# Fitting an antibody around an arginine on a DUF3455 protein

An arginine sits in a loop of the target, a bacterial DUF3455 domain-containing protein, with a glycine on either side. It offers a binder a positive charge, a long side chain to lean against and accessible backbone nearby.

Target sequence: MLSFPATAKGVQIYECRVKKDTTAQYEWVLRAPEADLFDGRGKRIGRHYGGPTWESSDGSKVIGEVKGSEPSTDAKAIPWLLLQAKTHDGNGIFSRVNIIQRLETVGGKPPAEGCDQSGSGKEVRVPYTAVYYFYASKP

Starting antibody Fv: VH: QVQLQQSGPGLVKPSGTLSLTCAVSGASVSDFYYWSWVRQSPGRGLEWIGGIDHDRDTDYSPSLKSRVTMSVDQPKNQFSLHLTSVTAADTAVYYCARIRLGFDYWGQGTLVTVSS VL: DIQLTQSPSSLSVSVGDRVTITCRASQADEPFSAWYQQKPGKAPKLLLYAGRTLQSGVPSRFSGSGSGTDFTLTISSLQPEDFATYYCQHSNGLIFFGGGTKVEIK

The predicted pose of the binder on its target:
């Protein structure tokens, strides 16, 4: 099984919503990431967005499902994740990806404030970076 | 674990061709890594020459593009640099290196002197 | 082409000092950066990549920061083994290195 990395630079997008099964408690709910993916040369090789989906510039896509989570070494950063590939589309670099790791996260956590009744329905875009590792079977 | 071992002549005549080879062990040149050459001259620091990826696509420094070629020999697990029409300005220590997230493995370096 | 201006070109410092090295890119769009340490007669050694991520085995006294065109490497408390020359890298598909900073122990 081969692995290749990409760095991600972008945002986590949150929406302020009333907390489920309450009438007065509000919380930021993650809607989607929106990030660019870069290889070790700094060349843009794709995009990362809702699903979660990773899409290559070659048109191939992989959609993952979270299977594990671990707190980041930075308490202010979103957790490190293990994902299993759920669906693929197109032909290319992502077509044989089976496992995805999100590591070395920076930022991305929702704000501590601003989500109450007056903030209901607001959207916030929180910067984050991460290193993704994609594990693929050999052709 | 990954090791890069360089070979090639250390003396090249002006207007000749500089040729170096990097033998890779502990990884395959056909992996998803980018295999690269970097040189370092006294007082000039590090200069990226170019590289070749797993699909054999090449990228070269614009200042050297007209004189440089790179290739992969997959059966031997090696990649190579050729720099033509050399002058004294090409005298430097030449390194092969791998890029994964940064240059994480480097060859031992080869001093190439361009002299009559 | 991107030009990287690395400053200072040299430092003379004491053990325990906080050391900051700055790298300025001529263009603001730099998706990848890295820092290297090089000792005489040796190949460079990767310290940090992708902005502020430490390479495995690199002590936590090394850290990186930066945004836009300005990037820094910080050594929070200099140790005797940190005597070396440091290089920044900026990459946008092409790869550029700074001119280096020689850090000398008093």
């Amino acid at each position: 099984m081969l692995s290749f990395p990409a760095t991600a630079k972008g945002v986590q997008i949150y929406e302020c919503r009333v907390k489920k099964d309450t009438t007065a408690q509000y919380e930021w709910v993650l809607r989607a990431p929106e990030a660019d993916l870069f290889d070790g040369r700094g060349k843009r090789i794709g995009r990362h967005y809702g699903g979660p989906t990773w899409e290559s510039s070659d048109g191939s896509k992989v959609i993952g499902e979270v299977k594990g989570s671990e707190p980041s070494t930075d308490a202010k950063a979103i957790p490190w994740l293990l994902l299993q590939a759920k669906t693929h589309d197109g032909n290319g670099i992502f077509s044989r990806v089976n496992i995805i790791q999100r590591l070395e996260t920076v930022g991305g956590k929702p704000p501590a404030e601003g989500c109450d009744q007056s903030g209901s329905g607001k959207e916030v875009r929180v910067p984050y970076t991460a290193v993704y590792y994609f594990y693929a079977s050999k052709p | 674990q990954v090791q890069l071992q360089q070979s090639g002549p250390g003396l090249v005549k002006p207007s000749g061709t500089l040729s170096l080879t990097c033998a890779v062990s502990g990884a395959s040149v056909s992996d998803f890594y980018y295999w690269s050459w970097v040189r370092q001259s006294p007082g000039r620091g590090l200069e990226w020459i170019g590289g070749i990826d797993h699909d054999r696509d090449t990228d070269y420094s614009p200042s050297l593009k007209s004189r440089v070629t790179m290739s992969v020999d997959q059966p031997k697990n090696q990649f190579s640099l050729h720099l033509t029409s050399v002058t004294a300005a090409d005298t430097a220590v030449y390194y092969c290196a791998r890029i994964r997230l940064g240059f994480d493995y480097w060859g031992q370096g080869t001093l190439v002197t361009v002299s009559s | 082409d991107i030009q990287l201006t690395q400053s200072p070109s040299s430092l003379s410092v004491s053990v325990g000092d906080r050391v900051t090295i700055t790298c300025r890119a001529s263009q603001a769009d730099e998706p990848f950066s890295a820092w290297y340490q090089q000792k005489p007669g040796k190949a460079p050694k990767l310290l940090l990549y992708a902005g502020r991520t430490l390479q495995s085995g690199v002590p936590s006294r090394f850290s990186g920061s930066g945004s836009g065109t300005d990037f820094t490497l910080t050594i929070s408390s200099l140790q005797p083994e940190d005597f070396a020359t440091y290089y920044c890298q900026h990459s946008n598909g092409l790869i550029f290195f700074g001119g280096g900073t020689k850090v000398e122990i008093k």

Every structure and outcome here reflects a computer model's picture of the interface rather than an experiment. Residues are numbered sequentially along each chain, not by an antibody scheme.

At the start, that arginine, target Arg41, met heavy-chain Tyr34 and Asp59 and light-chain Ser91 and Gly93. Heavy-chain Phe32, Arg100 and Leu101 lay along the target's N-terminal strand. Each variant was built from and compared with the working design, the best one up to that point.

## 1. Light-chain p.Gly93Arg

With p.Gly93Arg in CDR-L3, predicted binding was essentially unchanged. Arginine preserved glycine's backbone hydrogen bond to target Arg41 and also rested against target Lys43, while heavy-chain Tyr34 gained a hydrogen bond to Arg41. The added contacts brought no net benefit, so glycine stayed.

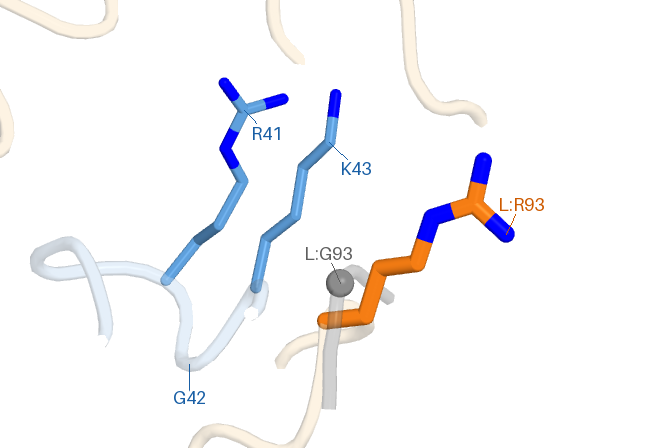
Light-chain p.Gly93Arg, with the old residue in gray, the new in orange, and target Arg41, Gly42 and Lys43 in blue. Dashes in these pictures mark polar contacts in a single prediction; the description keeps to bonds found in a majority of the models.

## 2. Heavy-chain p.Asp53Trp

Predicted affinity fell sharply with p.Asp53Trp in CDR-H2. The aspartate had only grazed target Arg41, yet the tryptophan variant could not be placed reliably on the target. Added bulk, lost negative charge near the arginine, or both may have been responsible.

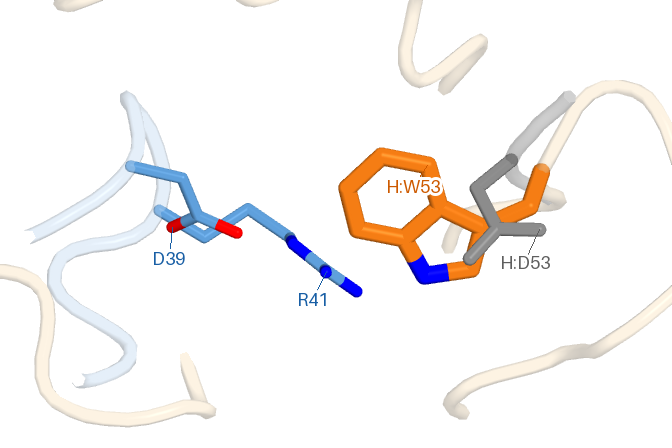
Heavy-chain p.Asp53Trp laid onto the earlier design's pose, with target Asp39 and Arg41.

## 3. Heavy-chain p.Phe32Trp

The CDR-H1 substitution p.Phe32Trp left computed binding about level. Phenylalanine had lain against target Leu2 and Phe4, whereas tryptophan kept only Phe4. This hydrophobic patch accepted the larger ring without rewarding it.

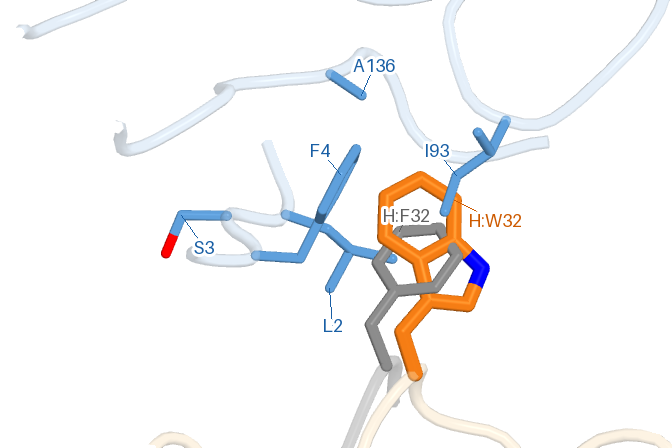
Heavy-chain p.Phe32Trp with target Leu2, Phe4 and Ile93.

## 4. Heavy-chain p.Ile99Leu

In CDR-H3, p.Ile99Leu was predicted to boost binding. Isoleucine had contacted target Gly40; leucine reached both Gly40 and Arg41, and light-chain Ser91 gained a hydrogen bond to the Gly40 backbone. Moving the side chain's branch point outward may have let the target loop settle more snugly. Leu99 entered the working design.

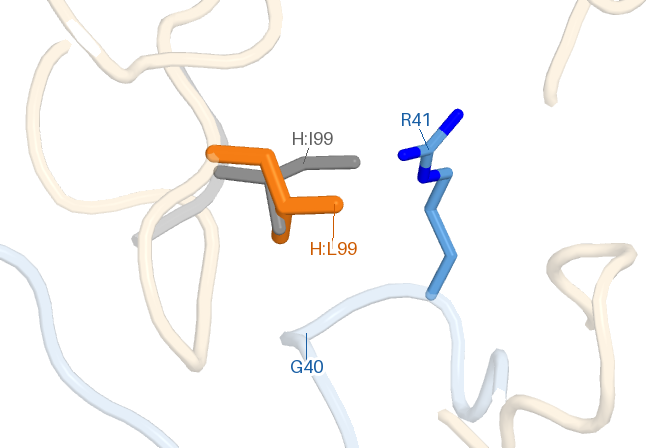
Heavy-chain p.Ile99Leu with target Gly40 and Arg41.

## 5. Light-chain p.Thr53Gly

Predicted affinity held steady after p.Thr53Gly in CDR-L2. Threonine's contact with target Glu104 dwindled to a faint touch, and heavy-chain Leu101 lost contact with target Ala6. Neither interaction seemed essential, but with nothing gained, threonine remained.

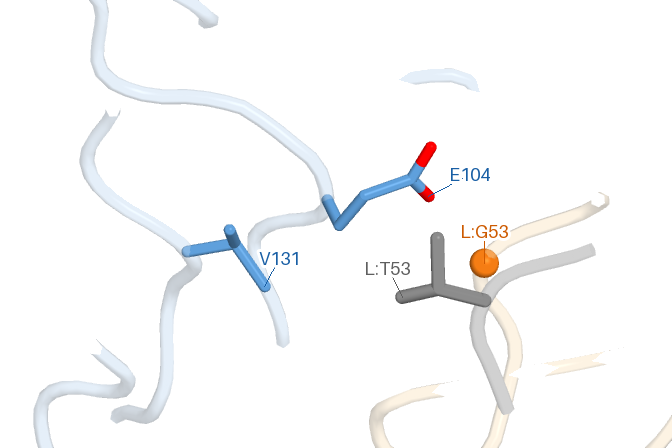
Light-chain p.Thr53Gly with target Glu104 and Val131.

## 6. Light-chain p.Ser91Ala

The CDR-L3 substitution p.Ser91Ala made little difference to predicted binding. Alanine still sat against target Arg41 but lost serine's hydrogen bond to the Gly40 backbone. Elsewhere, heavy-chain Asp53 gained a salt bridge to Arg41 and light-chain Phe32 met target Thr7, possibly compensating. Serine was retained.

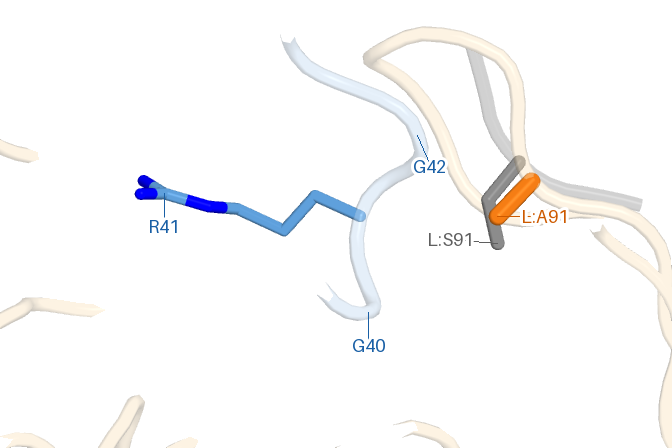
Light-chain p.Ser91Ala with target Gly40, Arg41 and Gly42.

## 7. Light-chain p.Ile95Asp

Computed binding went down steeply with p.Ile95Asp in CDR-L3. Isoleucine had just brushed target Arg41, and aspartate yielded no dependable bound structure. An acid near an arginine looks attractive, but the isoleucine may have supported hydrophobic packing within the antibody, where a charge would be costly.

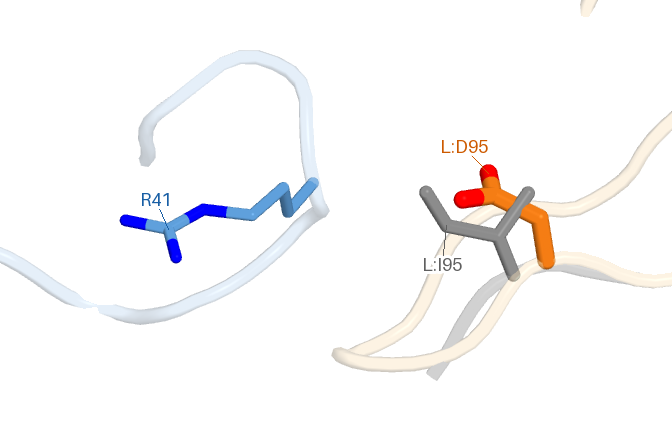
Light-chain p.Ile95Asp with target Arg41.

## 8. Heavy-chain p.Tyr33Asp

Predicted affinity rose with p.Tyr33Asp in CDR-H1. Tyrosine had skimmed target Leu2 and Ser3, while aspartate made no consistent contact with the target, so the contacts do not explain the gain. Asp33 joined Leu99 in the working design.

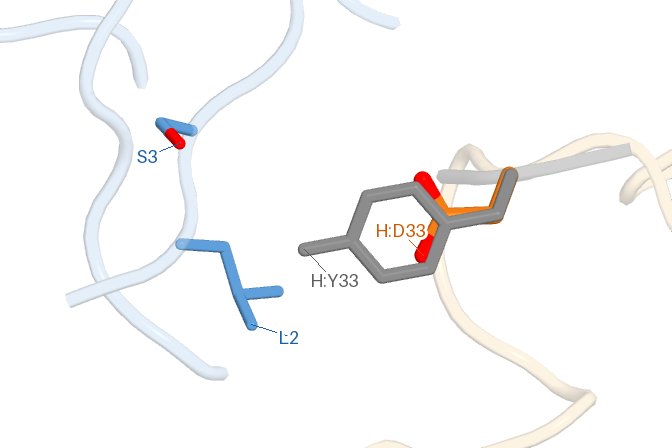
Heavy-chain p.Tyr33Asp with target Leu2 and Ser3.

## 9. Light-chain p.Ser91Tyr

With p.Ser91Tyr, predicted binding was much weaker. Serine had hydrogen-bonded to the backbone of target Gly40 and nestled against Arg41; with tyrosine, the complex had no convincing arrangement. The ring probably needed more room than this spot beside the loop offered.

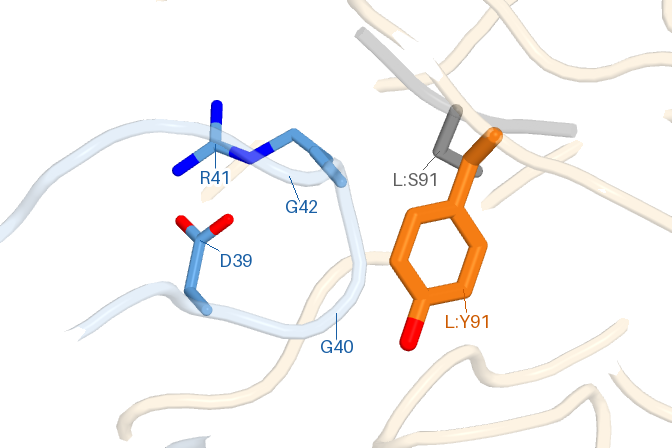
Light-chain p.Ser91Tyr with target Asp39, Gly40, Arg41 and Gly42.

## 10. Light-chain p.Ser91Ala

Tried again with heavy-chain Asp33 in place, p.Ser91Ala left predicted affinity about where it was. The hydrogen bond to target Gly40 disappeared and the contact with Arg41 survived, this time without gains elsewhere. Serine stayed, though its small size apparently mattered more than its hydroxyl.

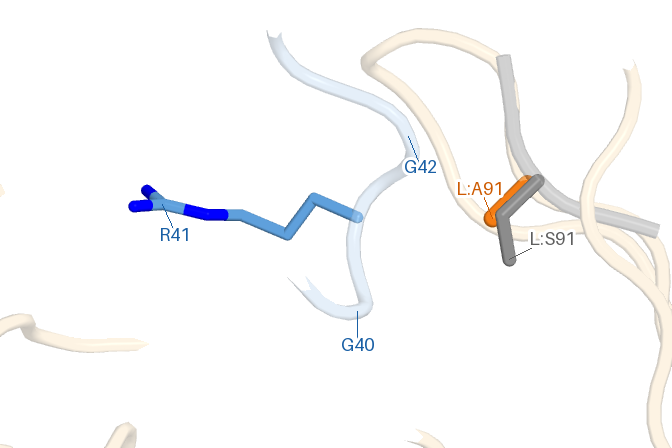
Light-chain p.Ser91Ala beside target Gly40, Arg41 and Gly42.

## 11. Heavy-chain p.Arg100Tyr

The CDR-H3 substitution p.Arg100Tyr was predicted to diminish binding greatly. Arginine had hydrogen-bonded to the side chain and backbone of target Ser3, leaned on Pro5 and made a backbone hydrogen bond with Gly40. The tyrosine variant had no reliable placement, perhaps because a rigid ring could not reproduce arginine's flexible reach and hydrogen-bond donors.

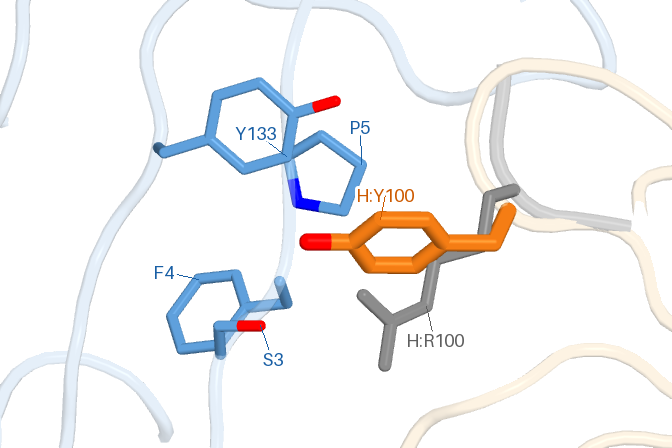
Heavy-chain p.Arg100Tyr laid onto the earlier design's pose, with target Ser3, Phe4, Pro5 and Tyr133.

## 12. Heavy-chain p.Tyr34Trp

Computed binding hardly moved with p.Tyr34Trp in CDR-H1. Tryptophan lay against target Arg41 as tyrosine had, although heavy-chain Asp31 lost contact with target Leu2. Either aromatic ring seemed a suitable partner for the arginine, and tyrosine was kept.

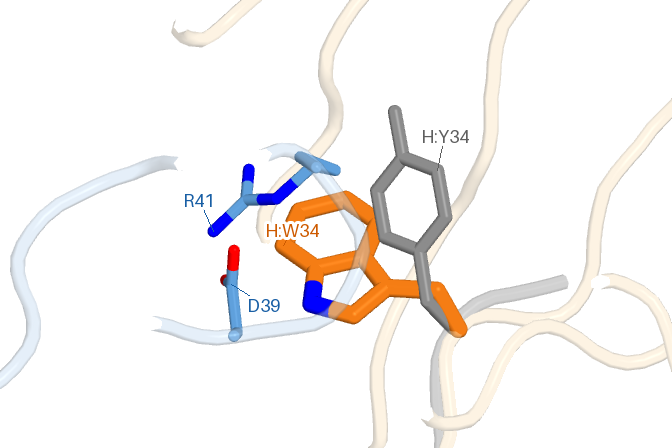
Heavy-chain p.Tyr34Trp with target Asp39 and Arg41.

## 13. Light-chain p.Thr53Gly

Repeated on the updated working design, p.Thr53Gly again left predicted binding similar and was not adopted. Contact with target Glu104 faded, and light-chain framework residue Tyr49 lost its hydrogen bond to target Tyr133. This part of the interface appeared forgiving.

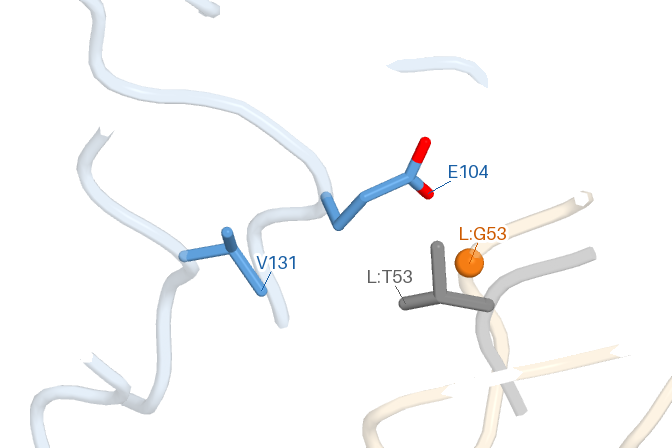
Light-chain p.Thr53Gly beside target Glu104 and Val131.

## 14. Heavy-chain p.Arg56Gly

In CDR-H2, p.Arg56Gly had no appreciable effect on predicted affinity. Neither residue engaged the target consistently, which may be why removing a long, charged side chain mattered so little.

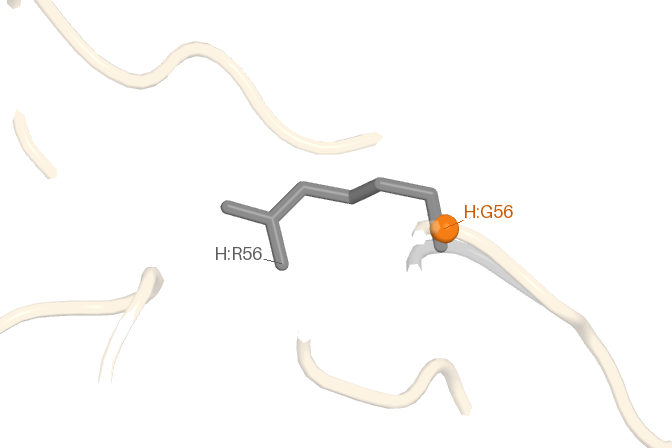
Heavy-chain p.Arg56Gly, with no target residue close enough to be drawn.

## 15. Light-chain p.Ser91Leu

Predicted affinity decreased substantially with p.Ser91Leu. Serine had engaged target Gly40 and Arg41, but leucine gave no trustworthy complex. Since alanine was tolerated and tyrosine was not, crowding was a likelier cause than the missing hydrogen bond.

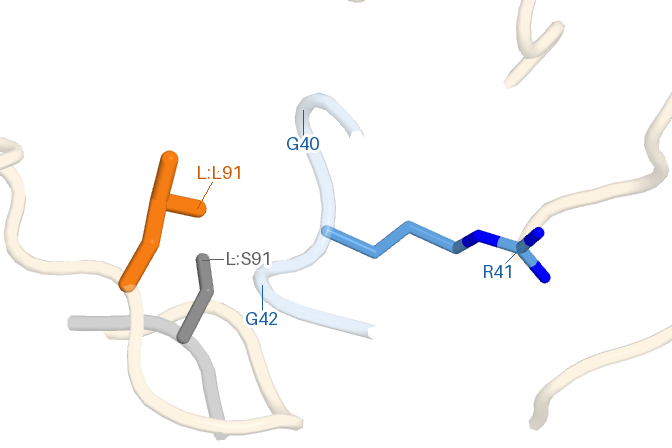
Light-chain p.Ser91Leu with target Gly40, Arg41 and Gly42.

## 16. Light-chain p.Gly93Pro

Computed binding went down with p.Gly93Pro. Glycine's backbone hydrogen bond to target Arg41 gave way to a glancing contact. Proline lacks an amide hydrogen and restricts backbone shape, and either could have broken a bond that the tolerated arginine had preserved.

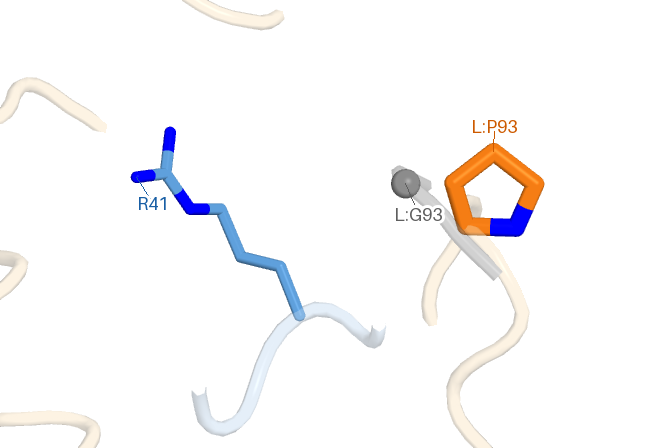
Light-chain p.Gly93Pro with target Arg41.

## 17. Light-chain p.Glu30Asp

After p.Glu30Asp in CDR-L1, predicted binding stayed much the same. Glutamate had no lasting target contact, and the shorter aspartate, with the same charge, only grazed target Phe38. The substitution was not carried forward.

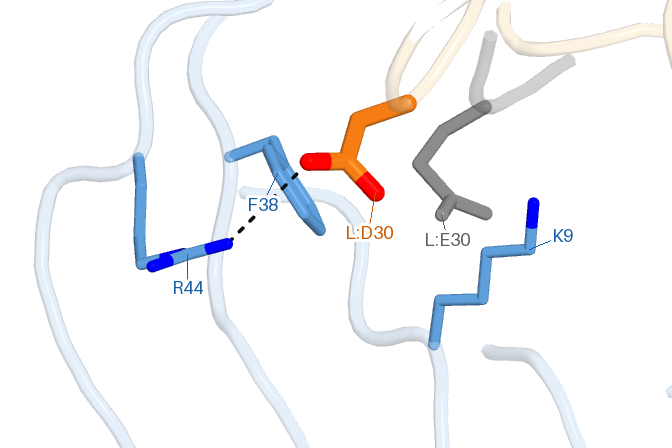
Light-chain p.Glu30Asp with target Lys9, Phe38 and Arg44.

## The resulting design

The best design overall carried heavy-chain p.Tyr33Asp + p.Ile99Leu. Its predicted binding was far stronger than that of the starting antibody, and its interface was modelled with confidence.

Final sequence: VH: QVQLQQSGPGLVKPSGTLSLTCAVSGASVSDFDYWSWVRQSPGRGLEWIGGIDHDRDTDYSPSLKSRVTMSVDQPKNQFSLHLTSVTAADTAVYYCARLRLGFDYWGQGTLVTVSS VL: DIQLTQSPSSLSVSVGDRVTITCRASQADEPFSAWYQQKPGKAPKLLLYAGRTLQSGVPSRFSGSGSGTDFTLTISSLQPEDFATYYCQHSNGLIFFGGGTKVEIK

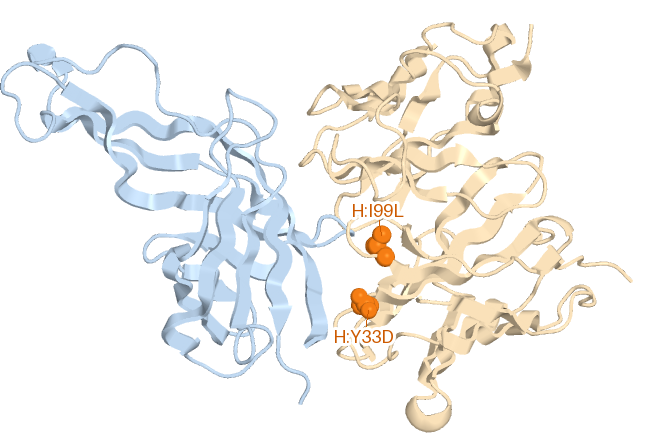
The whole final complex, with the target in pale blue, the binder in pale orange and the side chains that differ from the start as orange spheres.

## What this target wants from a binder

The predictions favored a close fit around target Gly40 and Arg41. On the heavy chain, that meant leucine over isoleucine at 99, an aromatic ring at 34, and aspartates at 53 and 59 forming salt bridges to the arginine. On the light chain, it meant a small residue at 91 and a backbone at 92 and 93 able to hydrogen-bond with that of Arg41.

Along the target's N-terminal strand, the favored arrangement had heavy-chain Arg100 bonding to Ser3, an aromatic residue at heavy-chain 32 against Phe4, and heavy-chain Leu101 against Pro5 and Ala6. Aspartate was preferred to tyrosine at heavy-chain 33, despite having no steady partner.

The predictions argued against bulk at light-chain 91, proline at light-chain 93, aspartate at light-chain 95, tryptophan at heavy-chain 53 and tyrosine at heavy-chain 100. Near target Arg41, even a residue that scarcely touched the target could be costly to replace.